A phenylalanine set in a loop is the most distinctive residue of this site on a bacterial elongation factor EFG domain-containing protein. The site also takes in neighbouring helices and strands, and the binder was a helical miniprotein of 92 residues.

Target sequence: MGAQLIEPIMHVDVFTPDDHVGDVIGDLNRRRGMIKDQMAGATGVRIKGDVPLSEMFGYIGSLRTMTSGRGQFSMEFSHYMPCPQNVAEQVIADVKEANKK

Starting binder sequence: SDDEEIKKVVKKRLERFYRRMKRYMTDEERELFRKLIKKVLTNSRLAYRILVLVHVPKLFADDDDYDEDDEDELPVKKMIMKQLIKQYKALQ

Backbone model:
Amino acid sequence: MGAQLIEPIMHVDVFTPDDHVGDVIGDLNRRRGMIKDQMAGATGVRIKGDVPLSEMFGYIGSLRTMTSGRGQFSMEFSHYMPCPQNVAEQVIADVKEANKK
Amino acid sequence: SDDEEIKKVVKKRLERFYRRMKRYMTDEERELFRKLIKKVLTNSRLAYRILVLVHVPKLFADDDDYDEDDEDELPVKKMIMKQLIKQYKALQ
């Protein structure tokens, strides 16, 4: 038996030129993000989503690649959520493997 | 037991994180972080609450794989630091 795993969820605000919006949304979804809003502006699109903090490591590199260097993001802490069961199981399995080394 | 395995790994990862990040910490943050490392040994609930935070492969990689000069990841690393300290403070 293990305790419930939790993880912090970040409010993420991404700016991208129009022609990369689909790639940005797809990547955020792959990072277990939930898209909250999409707002077109004069110079591009702002996309707001909730994304687990652990999925934000490496994001700036991916964002720059997807947007040819023009994407930007910021994040702020939103709240904690229980970790999904499949993620929690993988984390526990990885810990047990690491402990064997 | 699983609890003891979790605490052992979390402590190792916190120590590694501290070694890599202490130059970006204030004296107060360093003190709180050292207390966190000590507390996790005797508090399984704390260890499990922060387990996902310390499960970021590249950030907690072995020294050979860790890119100390990656300034682009510093904001995410600092957020992880803040959340780790926050979890310790929540016990008080």

All structures and changes in binding described here came from computation, not experiment.

At the start, that phenylalanine, target F57, lay against a binder loop and binder helix 4, which continued across target L53, M75 and Y80. Binder helices 1 and 3 met the target's N-terminal stretch and its helix bearing V91 to N99. Each round made substitutions in the parent sequence, the best design up to then, and was judged against it.

## Round 1: H55→N/I80→M

With H55→N/I80→M, the modelled interface improved, and this variant became the parent sequence. In the binder loop, N55 did what histidine had done, resting on target V91 and D94 and hydrogen bonding to D94. In helix 4, M80 took over isoleucine's contact with target L53. The partners were the same, so the contacts did not explain the gain or show which substitution supplied it.

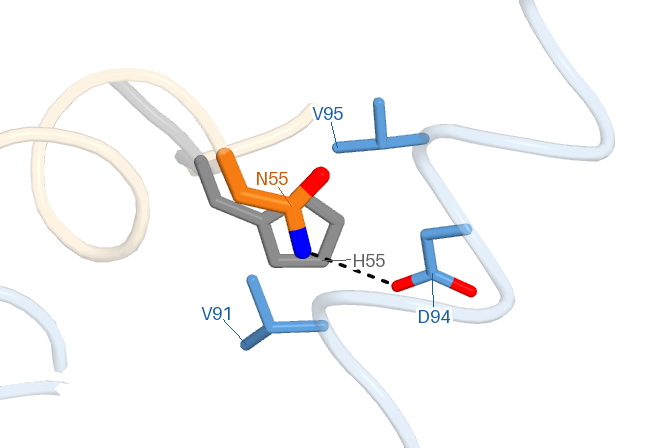
H55→N near target V91, D94 and V95, with the old side chain gray, the new one orange and target residues blue. In every panel, a dashed line is a polar contact in that particular model; the discussion ignores those that don't recur across predictions.

## Round 2: D2→L/Q83→H

Predicted binding was reduced by D2→L/Q83→H. In binder helix 1, D2 had formed a salt bridge with target K96, whereas uncharged leucine only grazed that area. In helix 4, H83 kept glutamine's hydrogen bond to target Y80 and its contact with F77, but no longer packed against P8 or Y80. Either loss could have mattered.

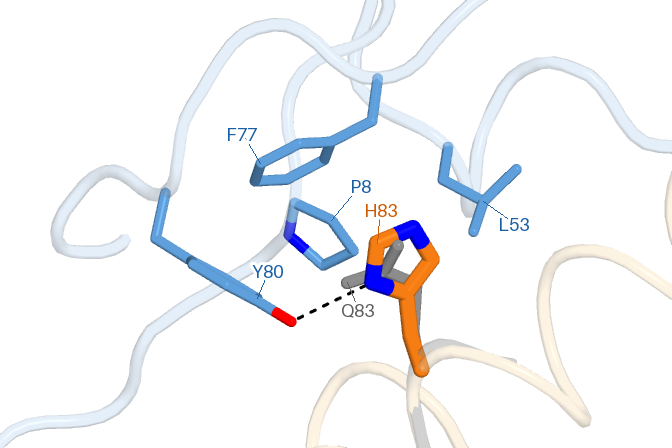
Q83→H with target P8, L53, F77 and Y80.

## Round 3: E5→V/Q83→H

The variant E5→V/Q83→H ranked worse. Valine in helix 1 leaned on target N99 as glutamate had, and this time H83 retained all of glutamine's contacts, leaving no visible cause. Histidine 83 was common to this decline and the previous one, which made it a suspect, although it was never tested alone.

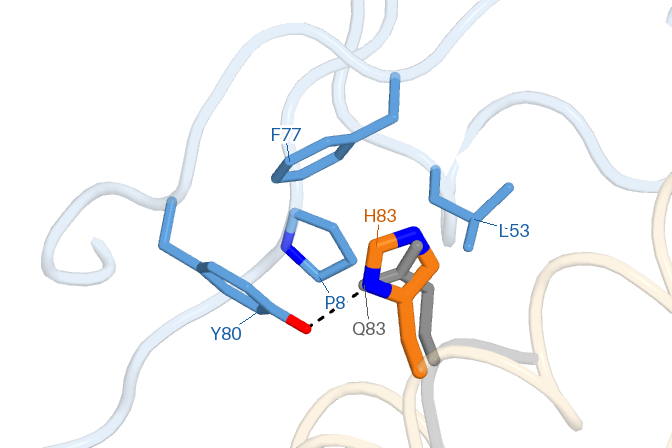
Q83→H among target P8, L53, F77 and Y80.

## Round 4: R13→L/M79→I

After R13→L/M79→I, the modelled interface deteriorated sharply. Binder R13 had only skimmed target D94, V95 and A98, and leucine made no lasting contact. In helix 4, M79 had reached target M10, L53 and M75; the shorter, branched isoleucine missed L53. Binder M80 also left target L53, and binder K58 and L59 left F57. Methionine's flexible length may have helped seat the binder on this hydrophobic patch.

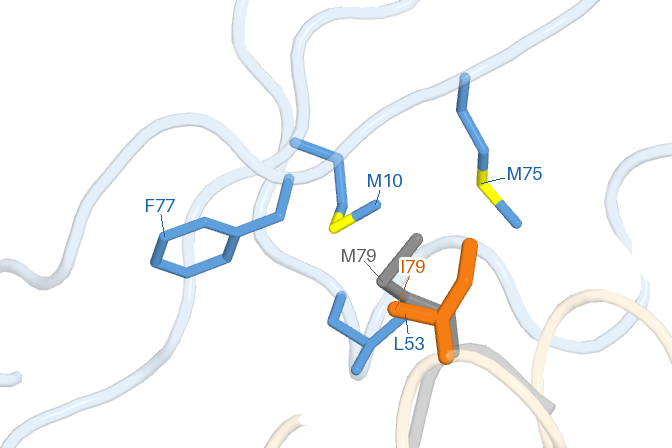
M79→I beside target M10, L53, M75 and F77.

## Round 5: V56→L/Q87→Y

V56→L/Q87→Y greatly reduced predicted binding. Loop residue V56 had touched target S54 and F57, while Q87 in helix 4 had both packed against and hydrogen bonded to target Y80. Neither larger replacement held a steady contact, and the bond from binder N55 to target D94 also disappeared. The extra bulk may have fitted poorly at either position.

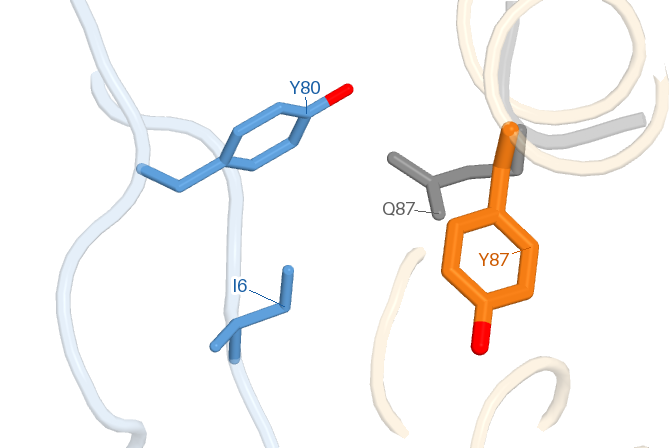
Q87→Y with target I6 and Y80.

## Round 6: E5→A/K58→D

Predicted binding was essentially unchanged with E5→A/K58→D, so the parent sequence stayed. Alanine still met target N99, and aspartate in the binder loop still lay against target F57. Since one charge was removed and another reversed without evident cost, neither contact seemed to depend much on charge.

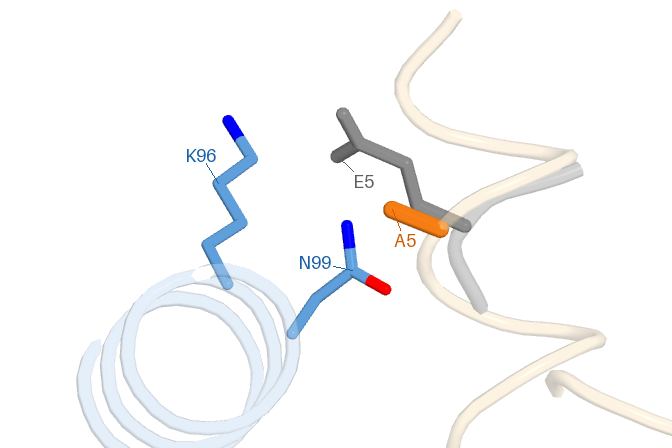
E5→A near target K96 and N99.

## Round 7: N55→F/Q87→G

The design carrying N55→F/Q87→G ranked far worse. Phenylalanine added contact with target V95 but could not hydrogen bond to D94, and binder L51 lost its own hold on V95. Glycine, which has no side chain and tends to destabilize helices, gave up target Y80. Polar anchors thus vanished from separate parts of the site, and their effects could not be told apart.

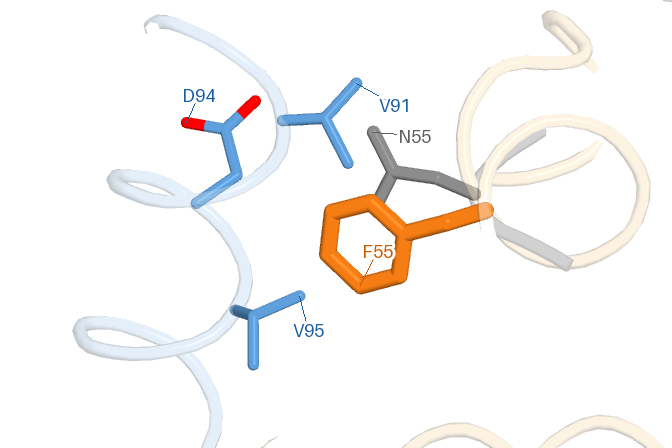
N55→F against target V91, D94 and V95.

## Round 8: D2→N/E73→Q

D2→N/E73→Q ranked about level with the parent sequence and was not kept. N2 replaced the salt bridge to target K96 with a hydrogen bond. In helix 4, Q73 preserved glutamate's packing on target F57 and its hydrogen bond to the G58 backbone. Amides apparently could stand in for both acids, as they still offered hydrogen bonding groups at a similar reach.

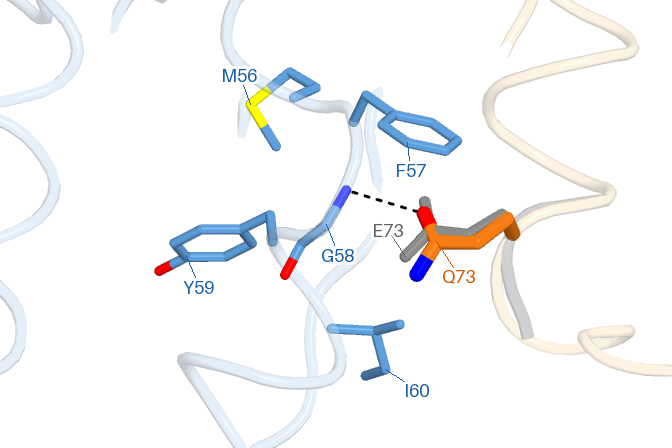
E73→Q alongside target M56, F57, G58, Y59 and I60.

## Round 9: V9→Y/N55→I

The modelled interface deteriorated with V9→Y/N55→I. In helix 1, tyrosine kept valine's contact with target V95 but exchanged N99 for A98. I55 touched only target V91, losing D94 altogether. As with phenylalanine, a nonpolar residue at 55 left that carboxylate without its hydrogen bond, a plausible cost, though the bulky tyrosine may have contributed.

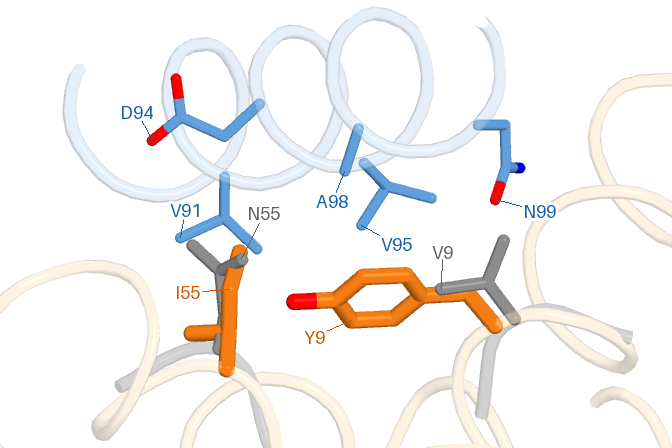
N55→I and V9→Y with target V91, D94, V95, A98 and N99.

## Round 10: D2→E/L59→V

D2→E/L59→V improved predicted binding, and both substitutions passed into the parent sequence. Glutamate, one methylene longer than aspartate, kept the salt bridge to target K96 and also packed against that lysine. In the loop, V59 stayed on target F57 as leucine had, although binder V56 slipped off the ring. The added packing offered one explanation, but the smaller loop residue could equally have helped.

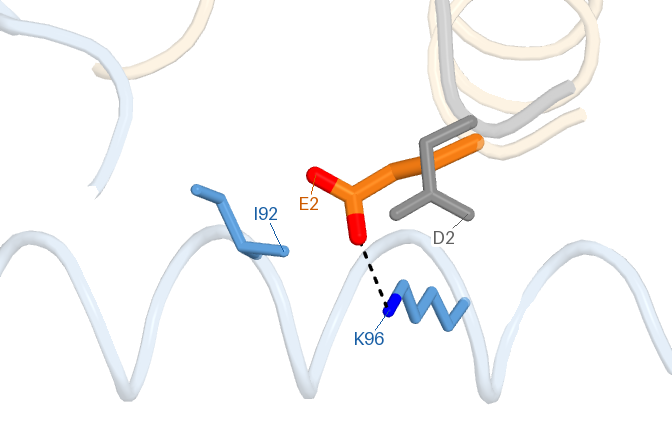
D2→E near target I92 and K96.

## Round 11: V59→F/Q83→W

A large drop in predicted binding followed V59→F/Q83→W. Binder F59 still met target F57, but binder V76 lost that contact. Q83 in the current parent sequence touched target P8, L53, F77 and Y80; tryptophan lost L53 and the hydrogen bond to Y80. Together with the histidine variants, this suggested that a slender amide suited position 83 better than a ring, though crowding at 59 was also possible.

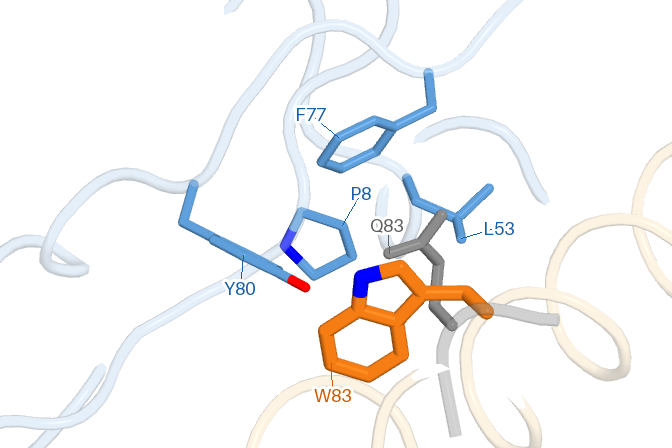
Q83→W among target P8, L53, F77 and Y80.

## Round 12: E73→S/K77→E

With E73→S/K77→E, the design ranked worse. Both helix 4 positions remained against target F57, but serine lacked the hydrogen bond to the G58 backbone, presumably being too short. Glutamine had kept that bond, so reach seemed more important than charge at 73. The charge reversal at binder 77, in an already acidic region, may also have hurt.

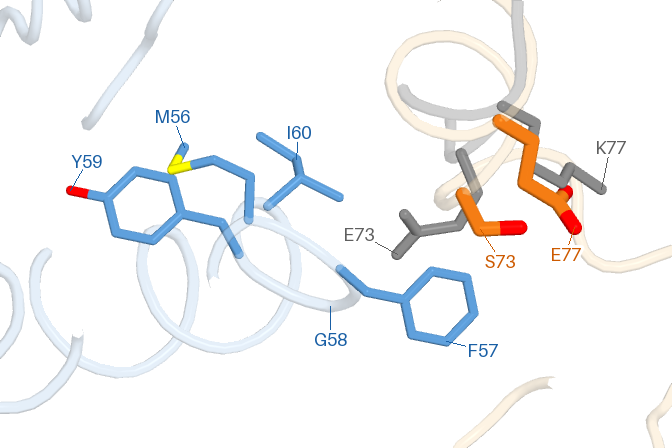
E73→S and K77→E beside target M56, F57, G58, Y59 and I60.

## Round 13: E73→W/Q87→L

E73→W/Q87→L made the modelled interface deteriorate markedly. Tryptophan spread over target L53, M56, F57 and M75 but gave up the bond to G58, while L87 lost glutamine's hold on target Y80. Binder L53 and V56 also left their earlier partners. The broader hydrophobic contact evidently did not make up for the lost interactions and shifted packing.

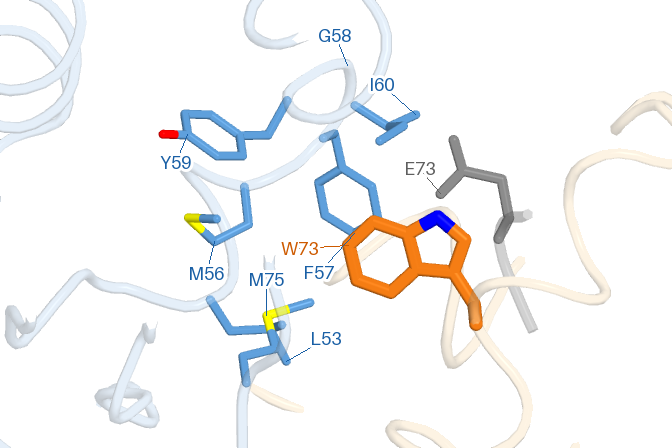
E73→W with target L53, M56, F57, G58, Y59, I60 and M75.

## Round 14: L51→A/M80→F

Predicted binding was reduced for L51→A/M80→F. In helix 3, L51 had nestled among target L5, V91 and V95, whereas alanine scarcely reached V91. Binder F80 kept methionine's contact with target L53 and added S54. Stripping a hydrophobic side chain from that cluster was the likelier cause, though the pairing left this unproven.

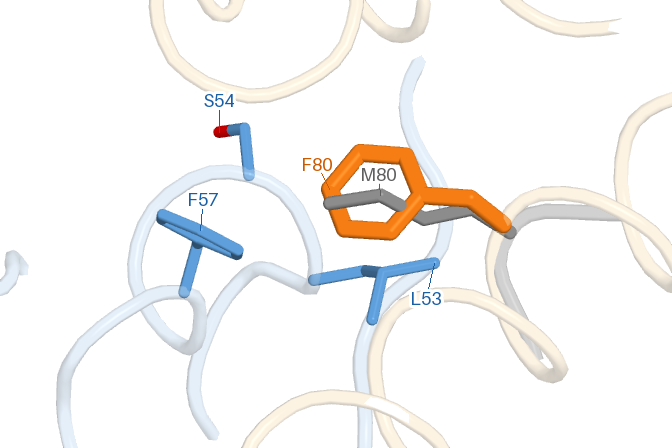
M80→F near target L53, S54 and F57.

## Round 15: V52→Y/E73→L

V52→Y/E73→L ranked far worse, and the binder could not be placed reliably on the target. V52 in helix 3 had fitted against target L5, E7 and C83, where tyrosine may have been too large. Leucine at 73 had no side-chain group to bond with target G58. Without a trustworthy structure, both explanations remained conjecture.

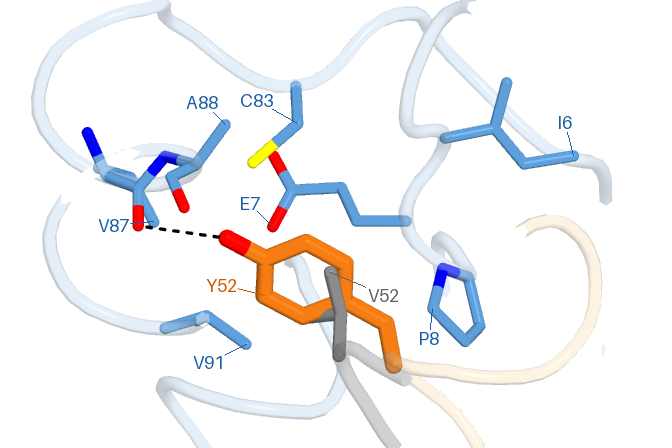
V52→Y, in an uncertain placement, with target I6, E7, P8, C83, V87, A88 and V91.

## Round 16: P75→N/V76→W

The modelled interface deteriorated under P75→N/V76→W, both in helix 4. Binder P75 had just brushed target M75, and asparagine found no stable partner. V76 had sat on target M56, F57 and M75; tryptophan traded M75 for L53 and hydrogen bonded to its backbone. Meanwhile binder K77 lost target F57 and binder M79 lost target L53, suggesting that the large ring displaced its neighbours.

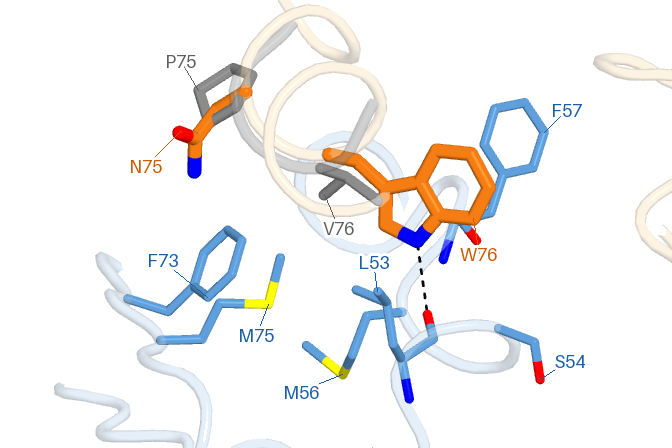
V76→W and P75→N with target L53, S54, M56, F57, F73 and M75.

## Round 17: E2→Q/Q87→M

E2→Q/Q87→M left predicted binding about the same and was not adopted. Q2 packed on target K96, with a hydrogen bond in place of the salt bridge. M87 could not hydrogen bond to target Y80 but still lay against it and also reached target I6, while binder Q83 lost its packing on Y80. Unlike tyrosine, glycine and leucine, methionine stayed in touch with the target, so contact at 87 may have mattered more than the bond itself.

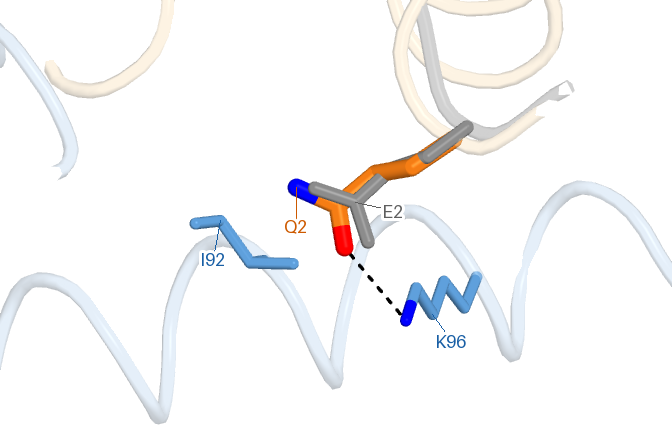
E2→Q near target I92 and K96.

## What the target wants from a binder

The best design was the parent sequence from round 10, carrying D2→E/H55→N/L59→V/I80→M. It ranked far better than the start, and its interface was predicted with confidence.

Final binder sequence: SEDEEIKKVVKKRLERFYRRMKRYMTDEERELFRKLIKKVLTNSRLAYRILVLVNVPKVFADDDDYDEDDEDELPVKKMMMKQLIKQYKALQ

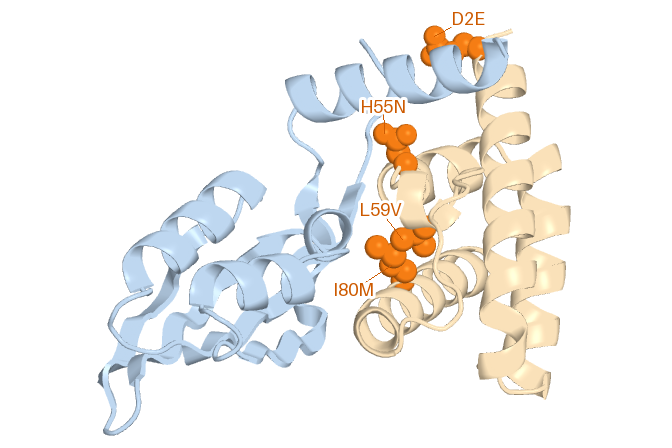
The final complex, with the target pale blue, the binder pale orange and side chains that differ from the start as orange spheres.

Because substitutions came in pairs, preferences at single positions were inferences. The predictions favored fitted hydrophobic side chains: binder L51 on target L5, V91 and V95, compact V52 beside it, V56, V59 and V76 around target S54 to F57, and flexible M79 and M80 over target L53.

Around these they favored polar groups of suitable reach: glutamate or glutamine at binder 2 for target K96, asparagine at 55 for D94, glutamate or glutamine at 73 for the G58 backbone, and glutamine at 83 for Y80. Binder 87 seemed to need a long, unbranched side chain lying against target Y80, while 5 and 58 appeared to tolerate alanine and aspartate.

The predictions disfavored nonpolar residues at binder 55 and 73, shorter side chains at 51, 73 and 79, and added bulk at 52, 56, 76 and 83. Every variant that introduced an aromatic ring in place of a non-aromatic side chain ranked worse, even when the ring touched more of the target.